Designing a small binder for an L,D-transpeptidase domain

The target is a protein from Actinomycetota with an L,D-transpeptidase catalytic domain. Its site is a surface of strands and loops that mixes positive charges with aromatic side chains.

Target sequence: MQTRLNQLGFFVSPDSSYGSNTFHAVMAFQKFYGLGRDGVAGPRTLNHINLVGRPNARSTRGRVIEVDLNRQVVMLVEGGYVHHVFNTSTGDASHRTPRGSFKIFRQINGLRISPLGKLWRPKYFNGGIALHGSPSVPAYAASHGCVRLTDPEINFLWGTPWGRIGTTVWVY

Starting binder, 63 residues: MTEYDKEEYESVKRDFRAYRKAGGEDLLYLKGFAKMFKGNPAFNKEDFTEEELAALRKALPDL

Backbone model:
Amino acid sequence: MQTRLNQLGFFVSPDSSYGSNTFHAVMAFQKFYGLGRDGVAGPRTLNHINLVGRPNARSTRGRVIEVDLNRQVVMLVEGGYVHHVFNTSTGDASHRTPRGSFKIFRQINGLRISPLGKLWRPKYFNGGIALHGSPSVPAYAASHGCVRLTDPEINFLWGTPWGRIGTTVWVY
Amino acid sequence: MTEYDKEEYESVKRDFRAYRKAGGEDLLYLKGFAKMFKGNPAFNKEDFTEEELAALRKALPDL
């Protein structure tokens, strides 16, 4: 299961406990392919993991972080090829994450404790809206506008070219 | 206005000024900074030079 998820691009951190990292990778898979978003690899999910092809991107050129608001996934894309897929939770109905094309312009390599919650290693792309690590990444949009990632996901992003200042963030 | 707002404001000013010192002129970056300033109750236009405000307003005219 984990090997096949990795082959499809779904992120499974090598330094995380099996349960948590696998749960989020399974949930991201379920989100992308329109399955029940429970993070549990039941018979239907396991069957799909073995049958589906690699996720498709919307961007065709360059290095792009794609934020799919409907699916609630983040994709790390280069030249139209989806290299990695993350589980995410974006702005809820009252705090919708704005759609558009942005660039990472500011980042903090550390923990920010705001009145609205903890932001782990935020990468800002639209005013105060950032991709950041969070202890809570549920199946649905639940933030105040930011793009929540798991701590392993944001840590991985920081170590890739997608995490650089100037990388395009496309929210759709 | 909280101490978080004041600390964030000073931090964003430092990052904006570092960006400008490095020759930064990208409108998407400037808009990001401008929106951070506009959304912070500690924002004070008197802390900025005319050149700094002009750059931010190029990206966000109602700043």
């Amino acid at each position: 299961m984990q090997t096949r998820l990795n082959q499809l691009g779904f992120f499974v951190s090598p330094d995380s406990s099996y349960g948590s990292n696998t749960f989020h990778a399974v949930m991201a898979f379920q989100k992308f392919y329109g399955l029940g978003r429970d993070g549990v690899a039941g018979p239907r999910t396991l069957n799909h993991i073995n049958l589906v092809g690699r996720p498709n991107a919307r961007s065709t050129r360059g290095r792009v972080i794609e934020v799919d608001l409907n699916r609630q996934v983040v994709m790390l894309v280069e030249g139209g090829y989806v290299h990695h897929v993350f589980n995410t939770s974006t702005g809820d109905a009252s705090h919708r994450t704005p759609r558009g094309s942005f660039k990472i312009f500011r980042q903090i390599n550390g923990l920010r404790i705001s009145p609205l919650g903890k932001l782990w290693r935020p990468k800002y792309f639209n005013g105060g809206i950032a991709l950041h690590g969070s202890p809570s990444v549920p199946a649905y949009a639940a933030s105040h506008g930011c793009v929540r990632l798991t701590d392993p996901e944001i840590n991985f992003l920081w170590g890739t070219p997608w995490g650089r200042i100037g990388t395009t963030v496309w929210v759709y | 206005m909280t101490e978080y707002d004041k600390e964030e404001y000073e931090s964003v000013k430092r990052d904006f000024r570092a960006y400008r010192k490095a020759g930064g002129e990208d409108l998407l970056y400037l808009k990001g900074f401008a929106k951070m300033f506009k959304g912070n109750p500690a924002f004070n236009k008197e802390d900025f030079t005319e050149e700094e405000l002009a750059a931010l307003r190029k990206a966000l005219p109602d700043l």

Residues numbered above 100 are the target's, and lower numbers are the binder's. The binder's first helix faces Arg106, Arg112 and the stretch through Pro115, while its second lies over Lys103, Phe105 and the loop around Gly127. Every structure and outcome here is computed, and none is measured. Each design is made from the running best and compared with it.

Would Glu8 to Pro with Phe33 to Asn hurt the binder's grip? Yes, predicted binding falls sharply, and the model finds no reliable placement. Glu8 forms salt bridges with the target's Arg106 and Arg112, and Phe33 rests against Phe105. Proline removes a charge and strains a helix, while asparagine replaces a greasy ring with a polar group. Either could be responsible.

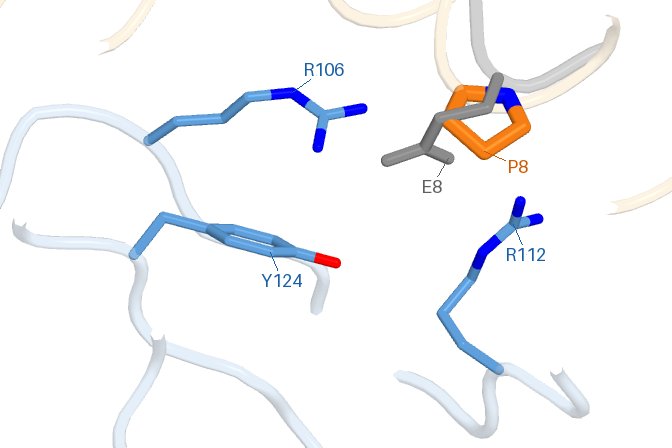
Glu8 to Pro, overlaid on the earlier pose near Arg106 and Arg112, with the old side chain gray, the new one orange and target residues blue. In every panel, a dashed line is a polar contact in that particular model; only those that persist from model to model count as bonds in the text.

If Ser11 became Gln, would the binder lose grip? Yes, its predicted grip loosens greatly, leaving the pose uncertain. Ser11 hydrogen-bonds to the target's Arg106. Glutamine can make such bonds too, but is probably too long to do so here.

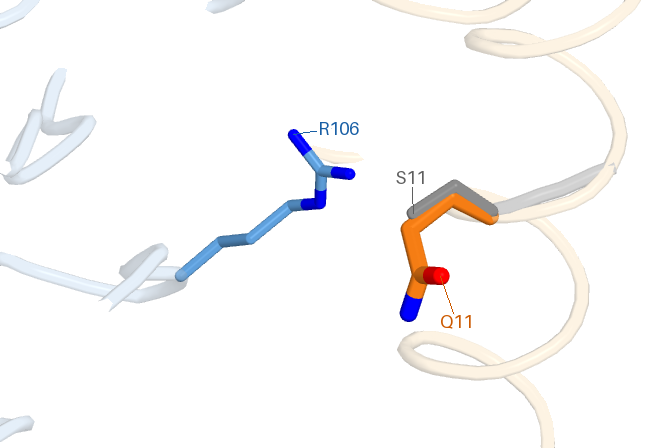
Ser11 to Gln beside the target's Arg106, overlaid on the earlier pose.

Does Glu7 to Asp with Ser11 to Thr improve or worsen binding? It greatly worsens predicted binding, with no dependable pose. Both mutations look mild, yet aspartate may fall short of Glu7's salt bridge partner, Arg112, and threonine's extra methyl may crowd Arg106.

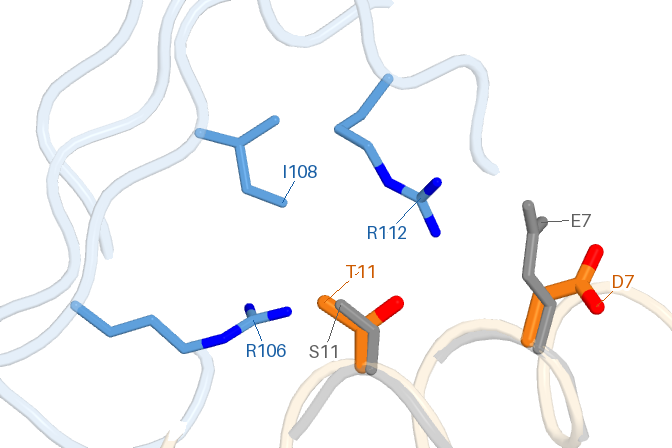
Ser11 to Thr and Glu7 to Asp near the target's Arg106 and Arg112, overlaid on the earlier pose.

Would Asp15 to Tyr with Tyr29 to Val weaken the hold? Yes, the predicted loss is large, and the binder's position becomes unclear. Asp15 makes a salt bridge to Arg106 that tyrosine cannot. Tyr29 touches Lys103, Phe105, Ile165 and Gly166, hydrogen-bonding to the Gly166 backbone, and valine has much less reach. The two effects cannot be separated.

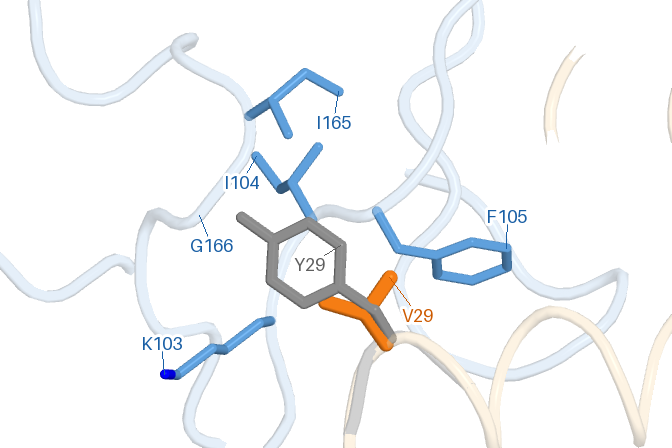
Tyr29 to Val near the target's Lys103, Phe105, Ile165 and Gly166, overlaid on the earlier pose.

If Glu8 to Pro were made alone, would the grip loosen? Yes, the modelled grip is far weaker, again without a trustworthy pose. This mutation is therefore damaging by itself, whether through lost salt bridges or a disturbed helix. The cost of Phe33 to Asn remains unknown.

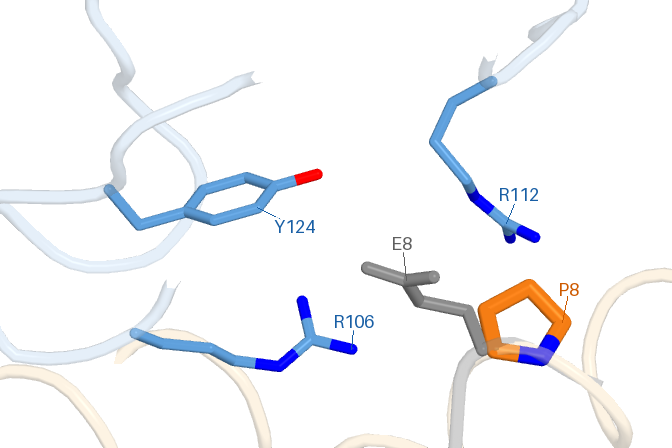
Glu8 to Pro near the target's Arg106 and Arg112, overlaid on the earlier pose.

Is binding better or worse with Glu7 to Tyr and Tyr29 to Phe? The prediction is better, and this design becomes the running best. Tyr7 trades a salt bridge for packing against Arg112, whose flat charged group can suit an aromatic ring. Phe29 keeps tyrosine's neighbours but loses the hydrogen bond to Gly166, and Leu28 gains contact with Phe102. Neither lost polar bond seems essential, though neither mutation can claim the gain alone.

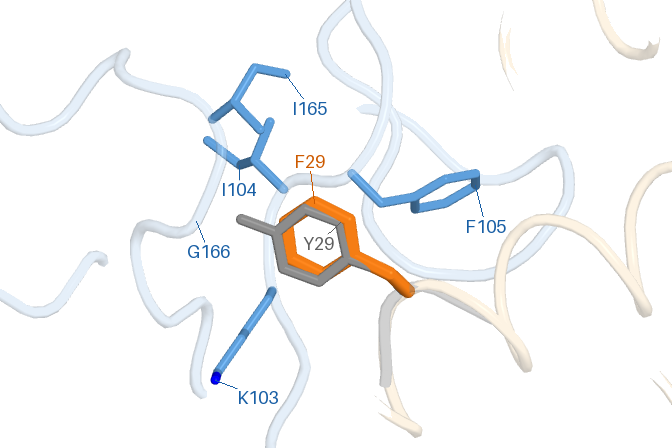
Tyr29 to Phe beside the target's Lys103, Phe105, Ile165 and Gly166.

Would Phe29 to Ile hurt the grip? No, predicted binding improves, and Ile29 joins Tyr7 in the running best. Isoleucine stays against Lys103 and Phe105 but lets go of Ile165 and Gly166. Asp26 now nestles against Lys103, while Leu28 leaves Phe102. A compact hydrophobic side chain may let the helix sit better, although the contacts do not settle this.

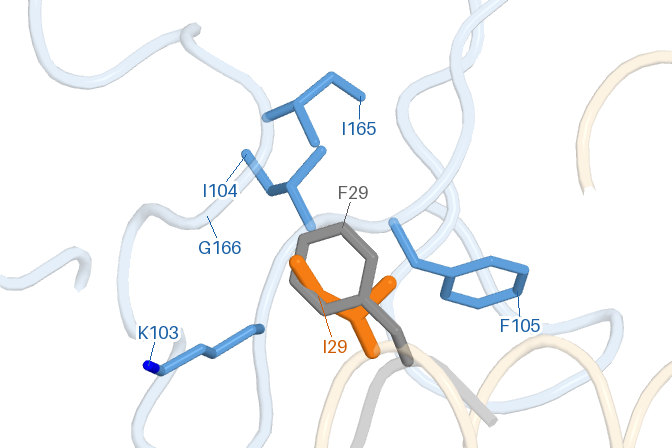
Phe29 to Ile beside the target's Lys103, Phe105, Ile165 and Gly166.

If Asp26 became Ser and Gly32 became Pro, would the binder lose its hold? Yes, the predicted hold is much weaker, with no convincing arrangement. Asp26, in a loop, makes a salt bridge to Lys103 that serine cannot. Gly32 only grazes Phe105 and Gly127, but proline there could bend the second helix.

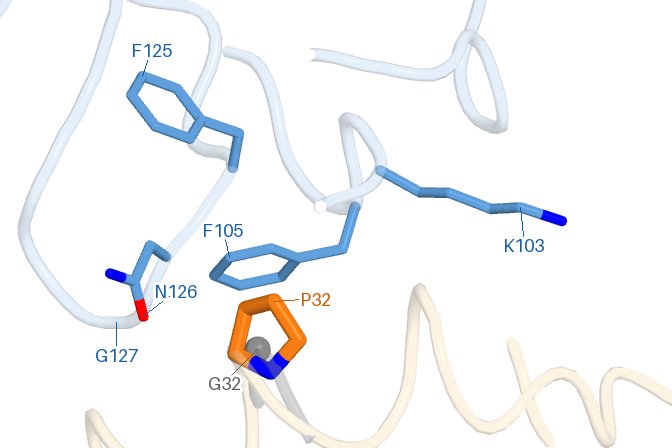
Gly32 to Pro near the target's Phe105 and Gly127, overlaid on the earlier pose.

Does Asp26 to Val with Gly32 to Leu help or harm? It harms predicted binding badly, and the pose is unresolved. Leucine suits helices, so crowding against Phe105 and Gly127 is a likelier problem than bending. Valine also removes the charge facing Lys103, which could itself explain the loss.

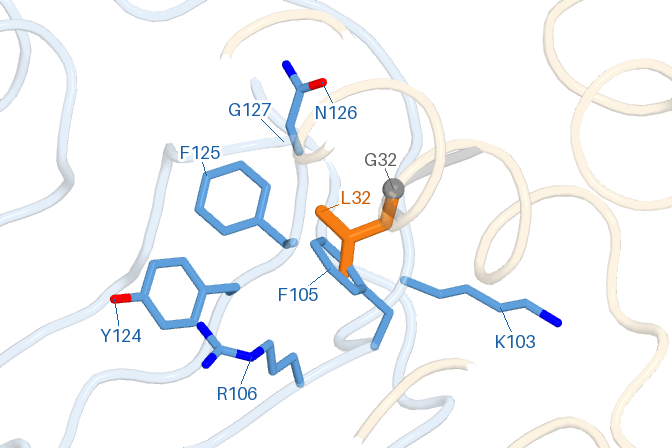
Gly32 to Leu near the target's Phe105 and Gly127, overlaid on the earlier pose.

Would Tyr7 to Trp with Ile29 to Val weaken binding? Yes, predicted binding declines. Trp7 leans on Arg112, which Tyr7 only brushes in the running best. Val29 still meets Lys103 and Phe105, and Phe33 gains contact with Arg106. These contacts do not explain the decline, though valine may fill its space less well.

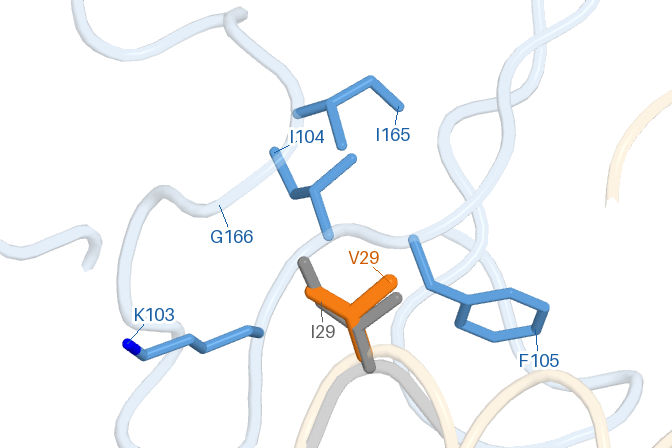
Ile29 to Val beside the target's Lys103 and Phe105.

If Leu28 became Tyr, would the grip slip? Yes, the computed grip drops steeply, and the model cannot place the binder with confidence. Leu28 lies against Lys103, whose long carbon stem suits a hydrophobic partner. A large, rigid ring probably fits that space poorly.

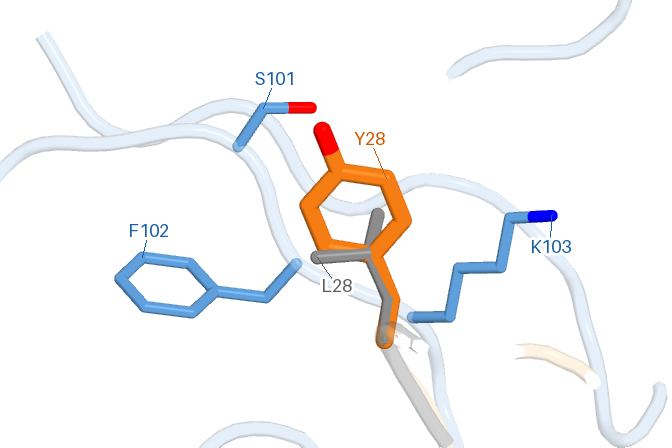
Leu28 to Tyr near the target's Phe102 and Lys103, overlaid on the earlier pose.

Does Asp15 to Glu with Met36 to Gly improve or worsen binding? Neither; the prediction is about level, and the running best stays. Glu15 preserves the packing and salt bridge with Arg106. Met36 spans Phe105, Arg106, Tyr124 and Gly127, whereas glycine just skims Gly127. Lys35 loses its hydrogen bond to Asn126, but Gly32 gains a backbone hydrogen bond with Gly127, perhaps offsetting the losses.

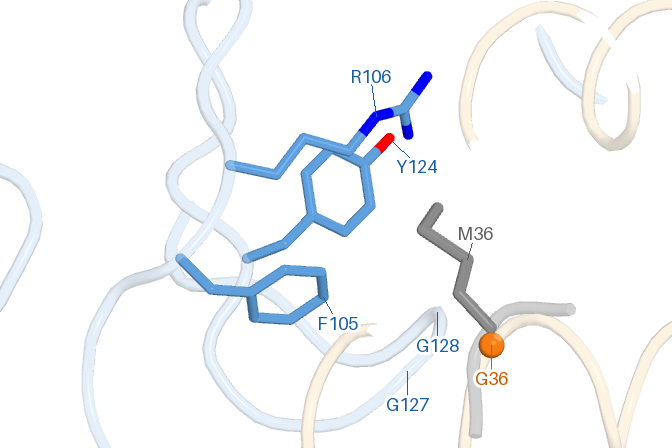
Met36 to Gly near the target's Phe105, Arg106, Tyr124 and Gly127.

Would Gly32 to Phe with Phe33 to Ile hurt the hold? Yes, predicted binding is far poorer, and no pose is credible. A ring at position 32 may collide with the target around Gly127, while Phe33's aromatic contact with Phe105 is given up. Every Gly32 replacement so far fares badly, but always alongside another mutation.

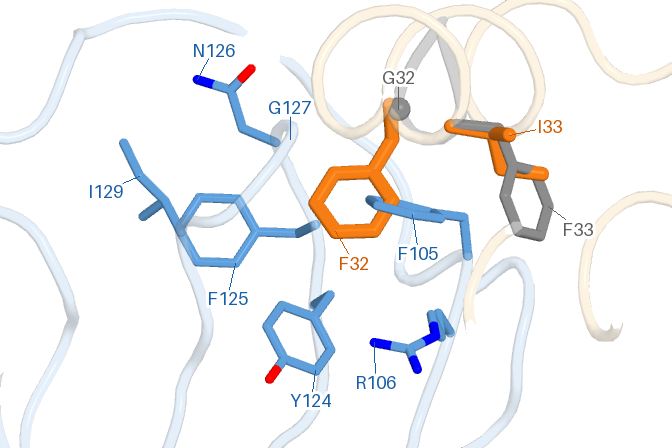
Gly32 to Phe and Phe33 to Ile near the target's Phe105 and Gly127, overlaid on the earlier pose.

If Tyr4 became His and Leu28 became Pro, would the binder lose grip? Yes, its predicted grip loosens. His4 still touches Ser114 and Pro115, and Pro28 still touches Lys103, so no lost partner explains it. The smaller side chains may cover less surface, or proline may unsettle the helix.

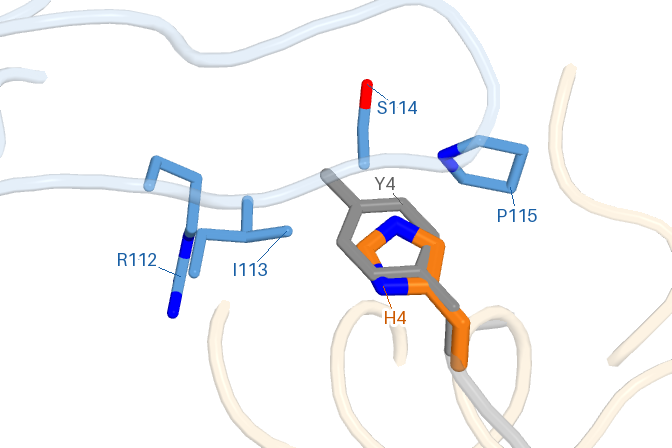
Tyr4 to His beside the target's Ser114 and Pro115.

Is Glu8 to Leu better or worse for binding? It is predicted to be far worse, with no secure pose. Leucine favors helices but cannot form salt bridges with Arg106 and Arg112. Taken with the proline result, this suggests that the negative charge itself matters.

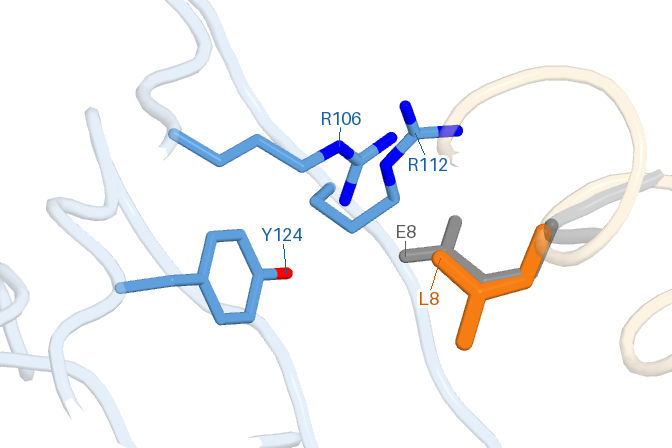
Glu8 to Leu near the target's Arg106 and Arg112, overlaid on the earlier pose.

Would Ile29 to Val with Met36 to Leu weaken the grip? Yes, predicted binding falls a long way. Val29 keeps Lys103 and Phe105, but Leu36 retains only Phe105 and Gly127, losing Arg106 and Tyr124. Tyr4 gains packing and a hydrogen bond with Arg112. Since the Gly36 design holds steady, lost methionine contacts are an incomplete explanation; leucine's branching or the shorter Val29 may contribute.

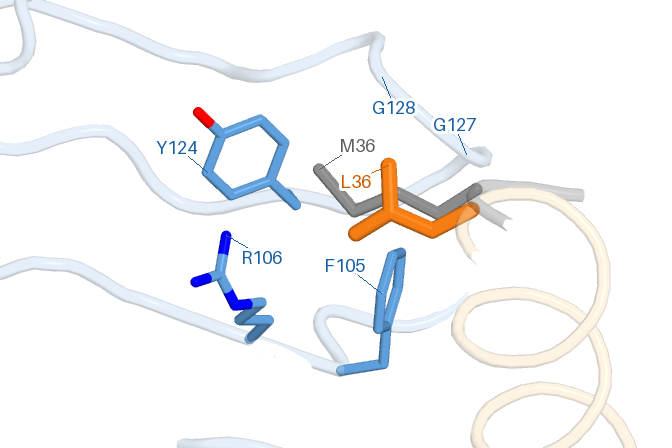
Met36 to Leu near the target's Phe105, Arg106, Tyr124 and Gly127.

The best design overall carries Tyr7 and Ile29 in place of the starting Glu7 and Tyr29. It is predicted to bind far better than the start, with a confidently modelled interface.

Final sequence: MTEYDKYEYESVKRDFRAYRKAGGEDLLILKGFAKMFKGNPAFNKEDFTEEELAALRKALPDL

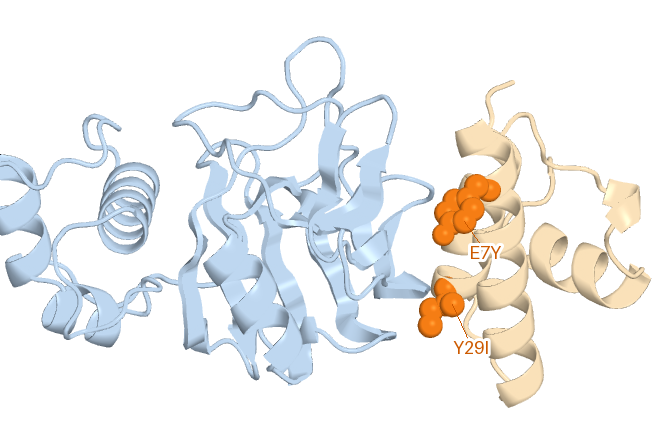
The final complex, with the target pale blue, the binder pale orange and side chains that differ from the start as orange spheres.

The predictions favor a binder that answers the target's positive charges: Glu8 between Arg106 and Arg112, a small Ser11 and an acid at position 15 beside Arg106, and probably Asp26 at Lys103. Position 7 can do without its charge and accepts tyrosine. They also favor moderately sized hydrophobic side chains, Leu28 against Lys103 and Ile29 across Lys103 and Phe105. On the weaker evidence of paired mutations, they support keeping Tyr4 at Pro115, Phe33 at Phe105 and a tiny Gly32 near Gly127, while position 36 tolerates methionine or, alongside Glu15, glycine. They disfavor removing the charge at position 8, enlarging positions 11, 28 or 32, shortening position 29 to valine, and putting proline in the helices.